Mutational analysis of a minibinder designed against HPr

The starting design was a 67-residue minibinder that laid two helices against a largely helical face of the phosphocarrier protein HPr from Micrococcales. All structures and outcomes were computed rather than measured, with each effect judged by comparing predicted interfaces.

Target sequence: MLERRVTVAIAEGLHARPAAMFAKLAGEQSAKVTIGKVGGEQVATDSILGVMTLGAGFGDVVLLQADDEGAAEALAVLAEYLATED

Starting design: MKKKSDSEAEELKELLRIIREDEKEYRRIVRKSSDGDRSIKRIIKLLNELRELYDELKDELDRLSSQ

On binder helix 1, L15 rested on target A20, M21 and K24, while D22 hydrogen-bonded to target S47 and the backbone of I48 and L49. On helix 2, L46, L47 and L50 together covered target I48, L49, M52 and T53, and E56 and E60 formed salt bridges with target R17. Each step mutated the best binder so far, termed the parent sequence.

Step 1 combined S39R, at a site without steady target contact, with L57F, where leucine grazed target R17. Affinity was expected to stay about the same, and neither mutation was kept. F57 lay against target R17 and A20, while binder Y26 lost its hydrogen bond to target S47.

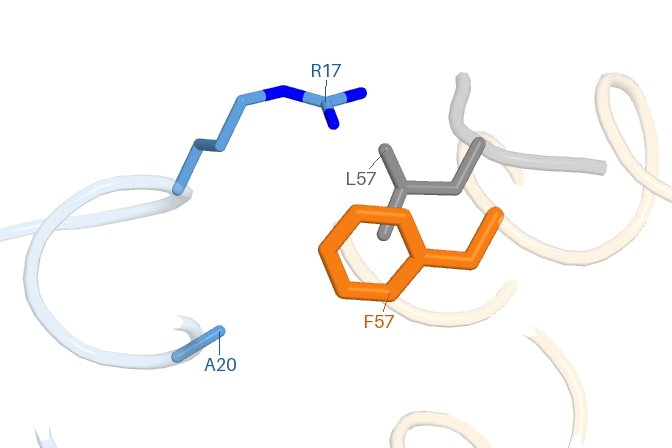
L57F beside target R17 and A20, with the old side chain gray, the new one orange and target residues blue. Each close-up shows one of several predicted models, with close polar atoms joined by dashes; the text counts only contacts that most of the models share.

Step 2 paired S5R, outside the interface, with R42L, replacing an arginine that touched target T53 and hydrogen-bonded to its backbone. The pair was computed to be neutral and was not adopted. Neither new residue held a target contact, suggesting that the arginine's bond was dispensable.

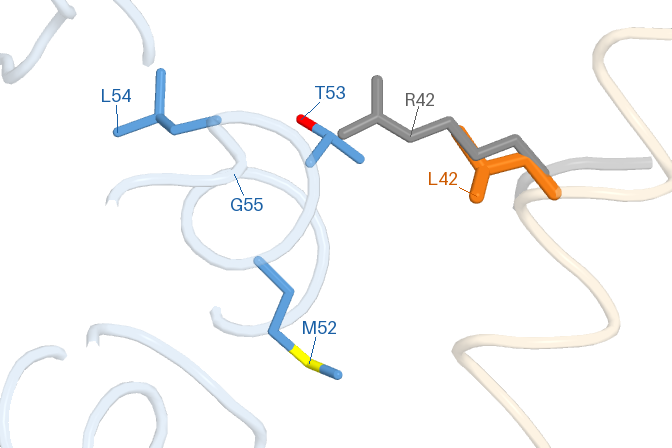
R42L near target M52, T53, L54 and G55.

In step 3, L47V and L57Q altered leucines that met target L49 and, marginally, R17. They were expected to reduce affinity sharply, and no reliable pose emerged. Valine is shorter and less suited to helices, and glutamine is polar, so either may have loosened hydrophobic packing.

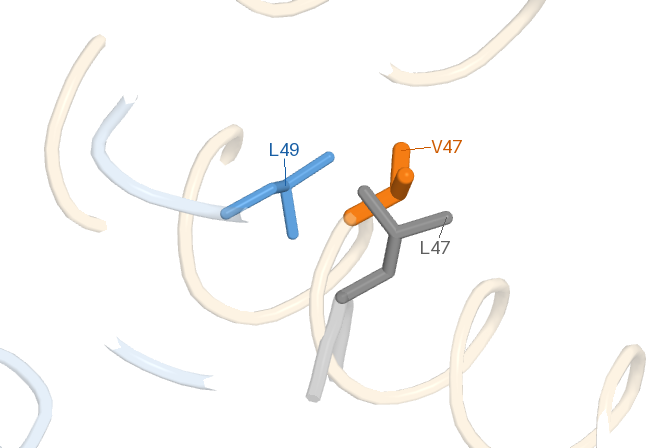
L47V beside target L49.

Step 4 introduced I18L, where isoleucine lay against target K24 and I48, with E56Y and E60D at the glutamates paired with target R17. The set was computed to be highly unfavorable. The binder could not be placed with confidence, perhaps because one acidic partner of the arginine was removed and the other shortened.

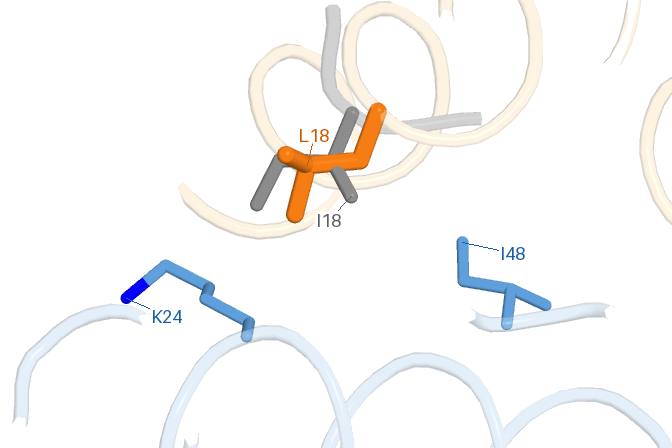
I18L with target K24 and I48.

Step 5 made I18Y and I19V; both isoleucines touched target I48, and the first also K24. A reduction in affinity was expected. Y18 added target A23 and a hydrogen bond to the target D46 backbone, V19 still met target I48, and binder E14 gained a salt bridge to target K24. These contacts did not explain the decline.

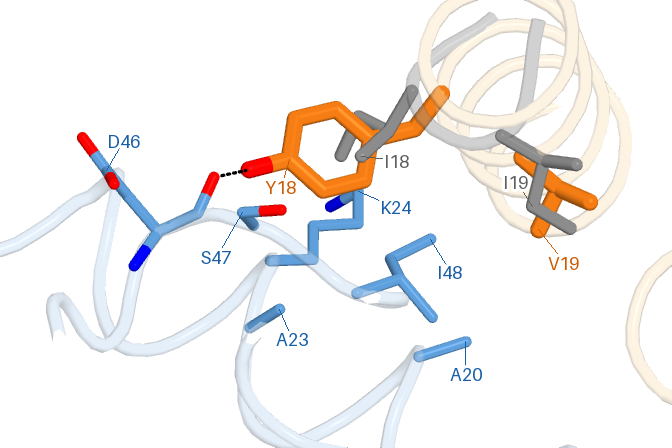
I18Y and I19V among target A23, K24, D46 and I48.

Step 6 joined S7I, at a noncontacting site, with Y26F and R42L, where tyrosine had engaged target S47 and L49 and arginine target T53. Predicted affinity hardly moved, and the parent sequence stood. I7 reached target M21, F26 retained only target L49, and L42 made no steady contact. The tyrosine hydroxyl appeared nonessential, although the added contact could have offset its loss.

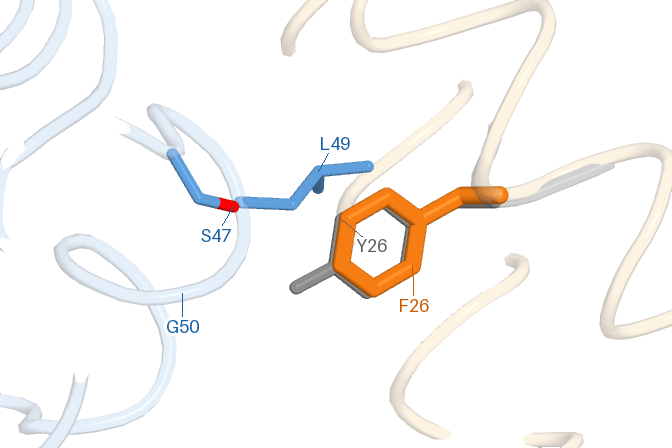
Y26F near target S47, L49 and G50.

Step 7 comprised L15W, R42N and L53Q. L15 had covered target A20, M21 and K24, R42 had bonded to target T53, and L53 had met target A16 and R17. The computed effect was strongly unfavorable, leaving no dependable pose. Tryptophan may have crowded the target helix, or glutamine may have weakened a nonpolar contact.

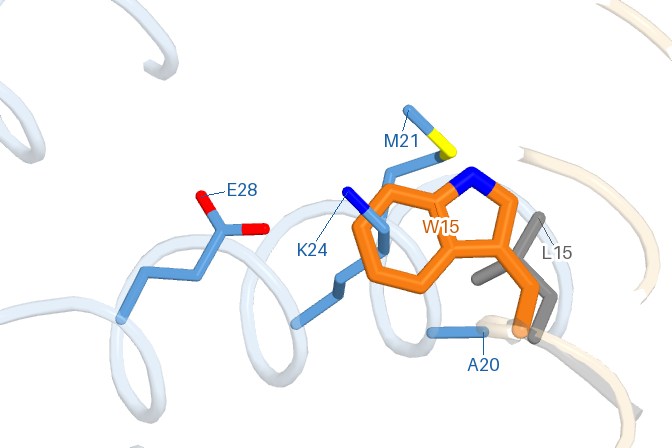
L15W overlaid on the earlier design's pose, with target A20, M21, K24 and E28.

Step 8 applied E11R, D22P and L47N to residues that, respectively, brushed target K24, hydrogen-bonded to target S47 through L49, and leaned on target L49. Affinity was expected to fall steeply, and the binder's position became uncertain. Proline lacks the aspartate's carboxylate and can distort a helix, a plausible cause that was not isolated.

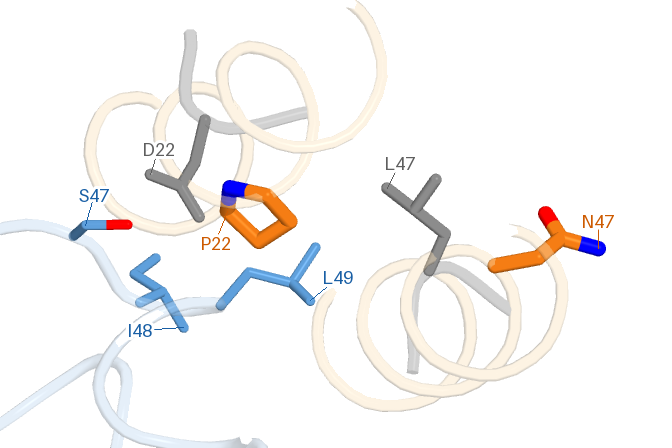
D22P and L47N overlaid on the earlier design's pose, with target S47, I48 and L49.

In step 9, I19V, L47I and E56D changed the partners of target I48, L49 and R17, respectively. Though chemically conservative, they were computed to be very unfavorable and gave no trustworthy pose. Aspartate may have fallen short of the arginine while the altered hydrophobic side chains fitted less well.

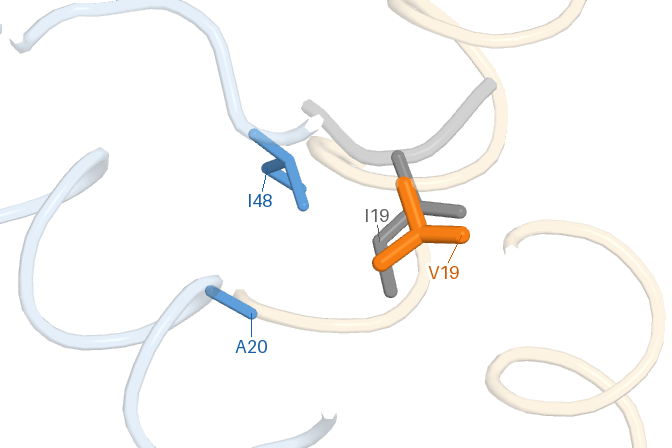
I19V near target A20 and I48.

Step 10 tested I19Y, at a contact with target I48, and E60L, at a salt bridge with target R17. The pair was expected to reduce affinity greatly. Without a reliable pose, crowding by tyrosine and loss of the negative charge both remained possible causes.

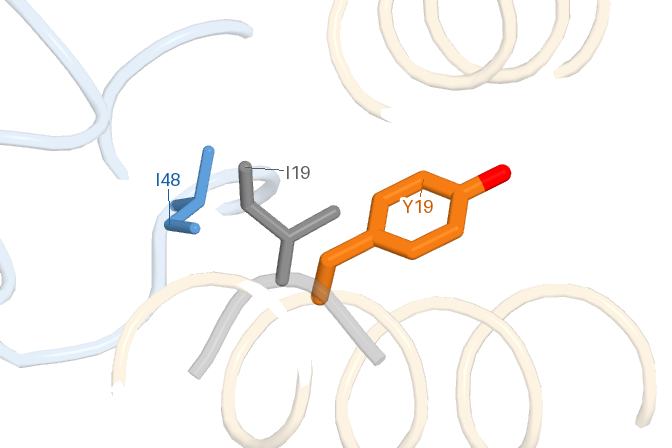
I19Y beside target I48.

Step 11 shortened two side chains through L50V and E56D; the leucine had touched target I48 and L49, and the glutamate target R17. This was computed to be markedly unfavorable, with no well-defined complex. Both positions may have depended on side-chain reach.

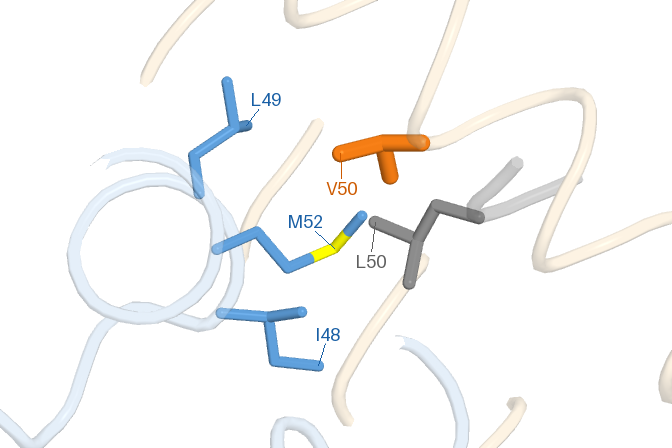
L50V with target I48, L49 and M52.

Step 12 brought together I18L, D22F and E60S, at sites contacting target K24 and I48, the S47 to L49 segment, and R17, respectively. A large loss of affinity was predicted, and the pose was unresolved. Removing carboxylates from two separate polar contacts was a likely reason.

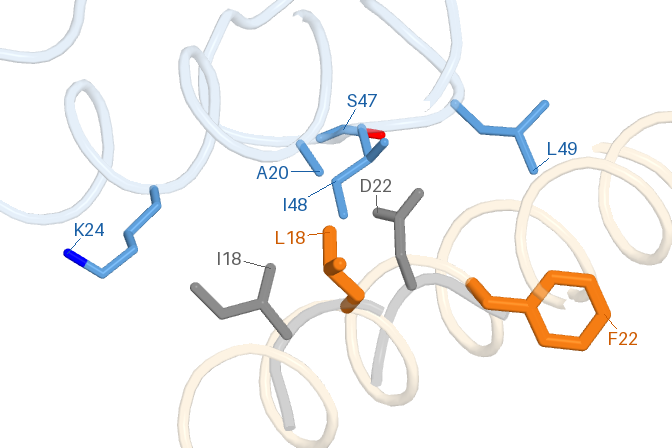
D22F and I18L overlaid on the earlier design's pose, with target K24, S47, I48 and L49.

Step 13 coupled R42N, at the bond to target T53, with L46W, where leucine spanned target L49, M52 and T53. The result was computed to be unfavorable. N42 had no steady contact, and W46 kept target L49 and T53 but lost M52. Because R42L had been tolerated, a poorly fitting tryptophan seemed the likelier cause, although asparagine could also have weakened the helix.

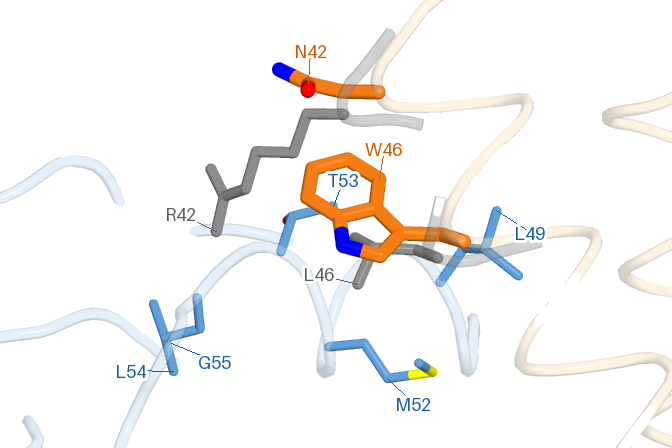
L46W and R42N near target L49, M52 and T53.

In step 14, E56Q and E60W replaced both glutamates that paired with target R17. Affinity was expected to drop severely, and no credible pose remained. With nothing else mutated, this pointed to a need for negative charge there, though the bulk of tryptophan may have contributed.

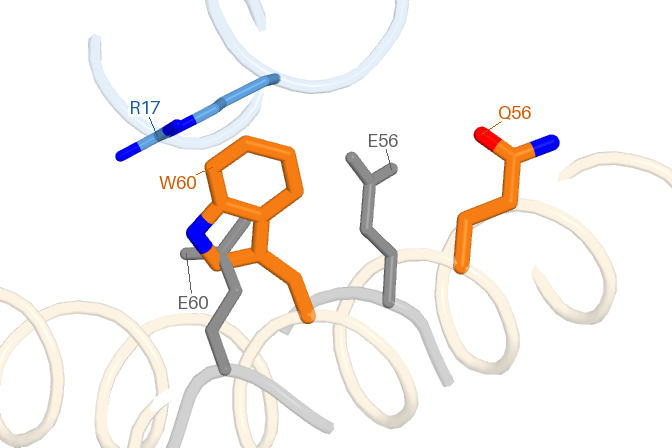
E60W and E56Q beside target R17.

Step 15 made D22T, at the hydrogen bonds to target S47 through L49, and E60D, opposite target R17. The computed outcome was highly unfavorable, with the binder's placement in doubt. Threonine probably could not reproduce the carboxylate's bonds, and the shorter acid may have reached the arginine poorly.

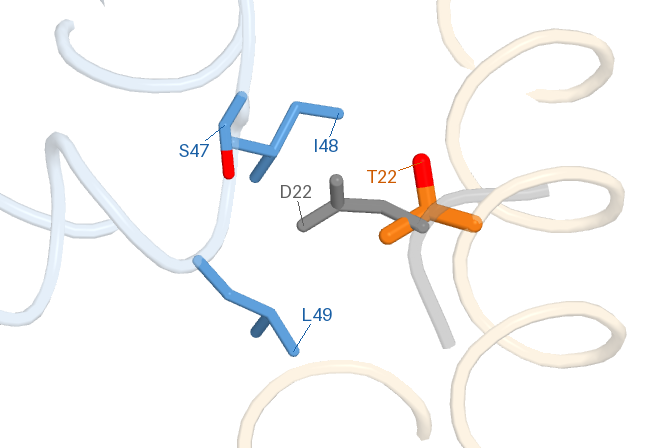
D22T with target S47, I48 and L49.

Step 16 combined E11D, I18M and R51A. E11 had only skimmed target K24, I18 had rested on target K24 and I48, and R51 had lacked a steady contact. The set was expected to enhance affinity and became the parent sequence. D11 formed a salt bridge with target K24, and M18 added target A23 to the isoleucine's contacts, while Y26 lost its bond to target S47 and R42 its packing against target T53. The new charge pair and the flexible methionine may both have helped, but no mutation was tested alone.

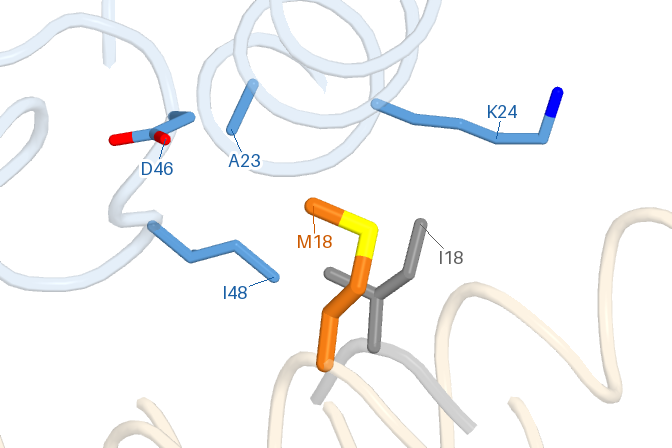
I18M among target A23, K24, D46 and I48.

Step 17 introduced Y54K, at a site with no steady target contact, and L57F, where leucine lightly touched target R17. The pair was computed to be favorable and was carried forward. F57 spread across target R17, A20 and M21, while R42 regained its packing against target T53 and E56 showed a renewed salt bridge to target R17. The broad ring plausibly filled out the interface, but L57F had brought no gain alongside S39R in step 1, so Y54K or the changed parent sequence may also have mattered.

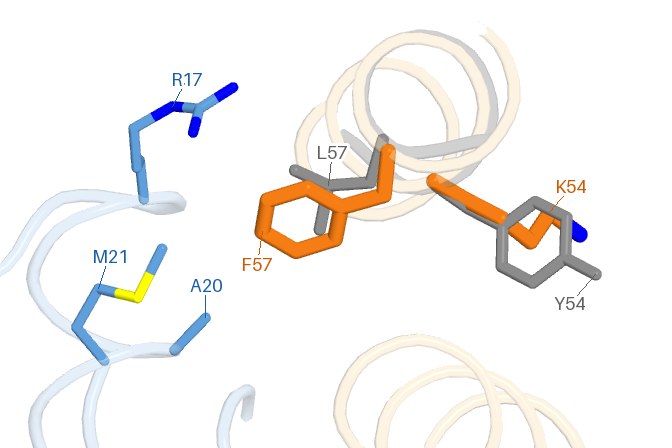
L57F and Y54K with target R17, A20 and M21.

In step 18, R42I and E60P replaced the residues bonded to target T53 and R17. They were expected to reduce affinity drastically, and no pose could be trusted. Proline probably disturbed helix 2 as well as removing a salt bridge.

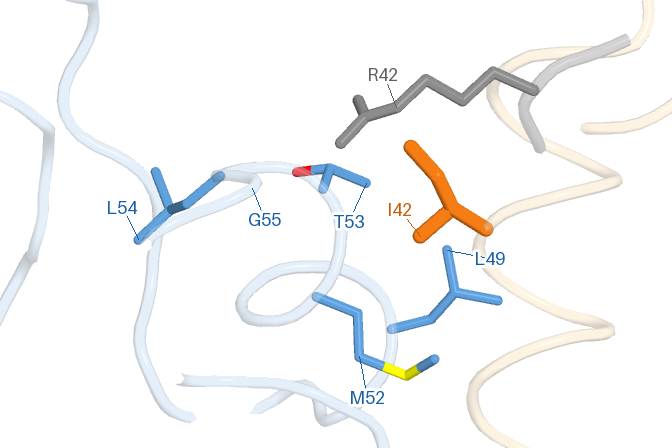
R42I overlaid on the earlier design's pose, with target L49, M52 and T53.

Step 19 made F57V, at the ring covering target R17, A20 and M21, and E60R, at an acidic partner of target R17. This was computed to be strongly unfavorable. V57 had no steady target contact, and R60 brought a positive charge close to target R17, suggesting lost packing compounded by repulsion.

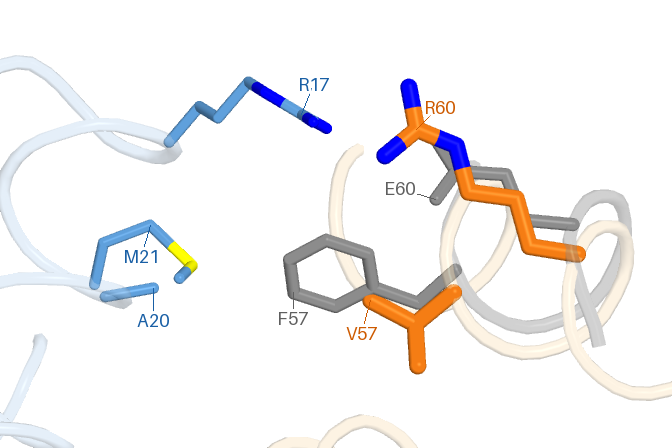
F57V and E60R near target R17, A20 and M21.

The best design came from step 17 and carried E11D, I18M, R51A, Y54K and L57F. Its interface was predicted with confidence and was computed to be far more favorable than that of the starting design.

Final design: MKKKSDSEAEDLKELLRMIREDEKEYRRIVRKSSDGDRSIKRIIKLLNELAELKDEFKDELDRLSSQ

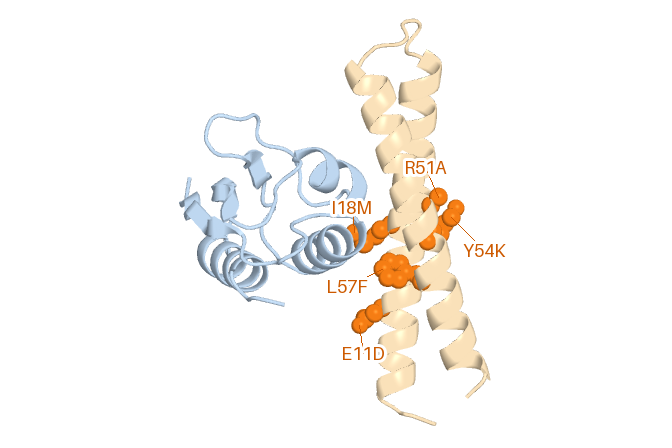
The final complex, with the target pale blue, the binder pale orange and side chains that differ from the start as orange spheres.

Overall, the predictions favored a hydrophobic center flanked by acidic side chains. The preferred binder offered glutamates at 56 and 60 to target R17, aspartate at 22 to target S47 and the adjoining backbone, and aspartate at 11 to target K24. Between these, leucines at 46, 47 and 50 covered the patch around target I48, L49 and M52, while leucines at 15 and 53, methionine at 18 and phenylalanine at 57 lined the target helix from A16 to K24. The hydrogen bonds from binder Y26 and R42 appeared optional. The predictions disfavored variants that removed, shortened or reversed the acids facing target R17, replaced binder D22, put proline in a helix, shrank the interface leucines or made them polar, or placed large aromatics at 15, 18, 19 or 46. Because mutations were always made in groups, these preferences for individual positions remained inferences.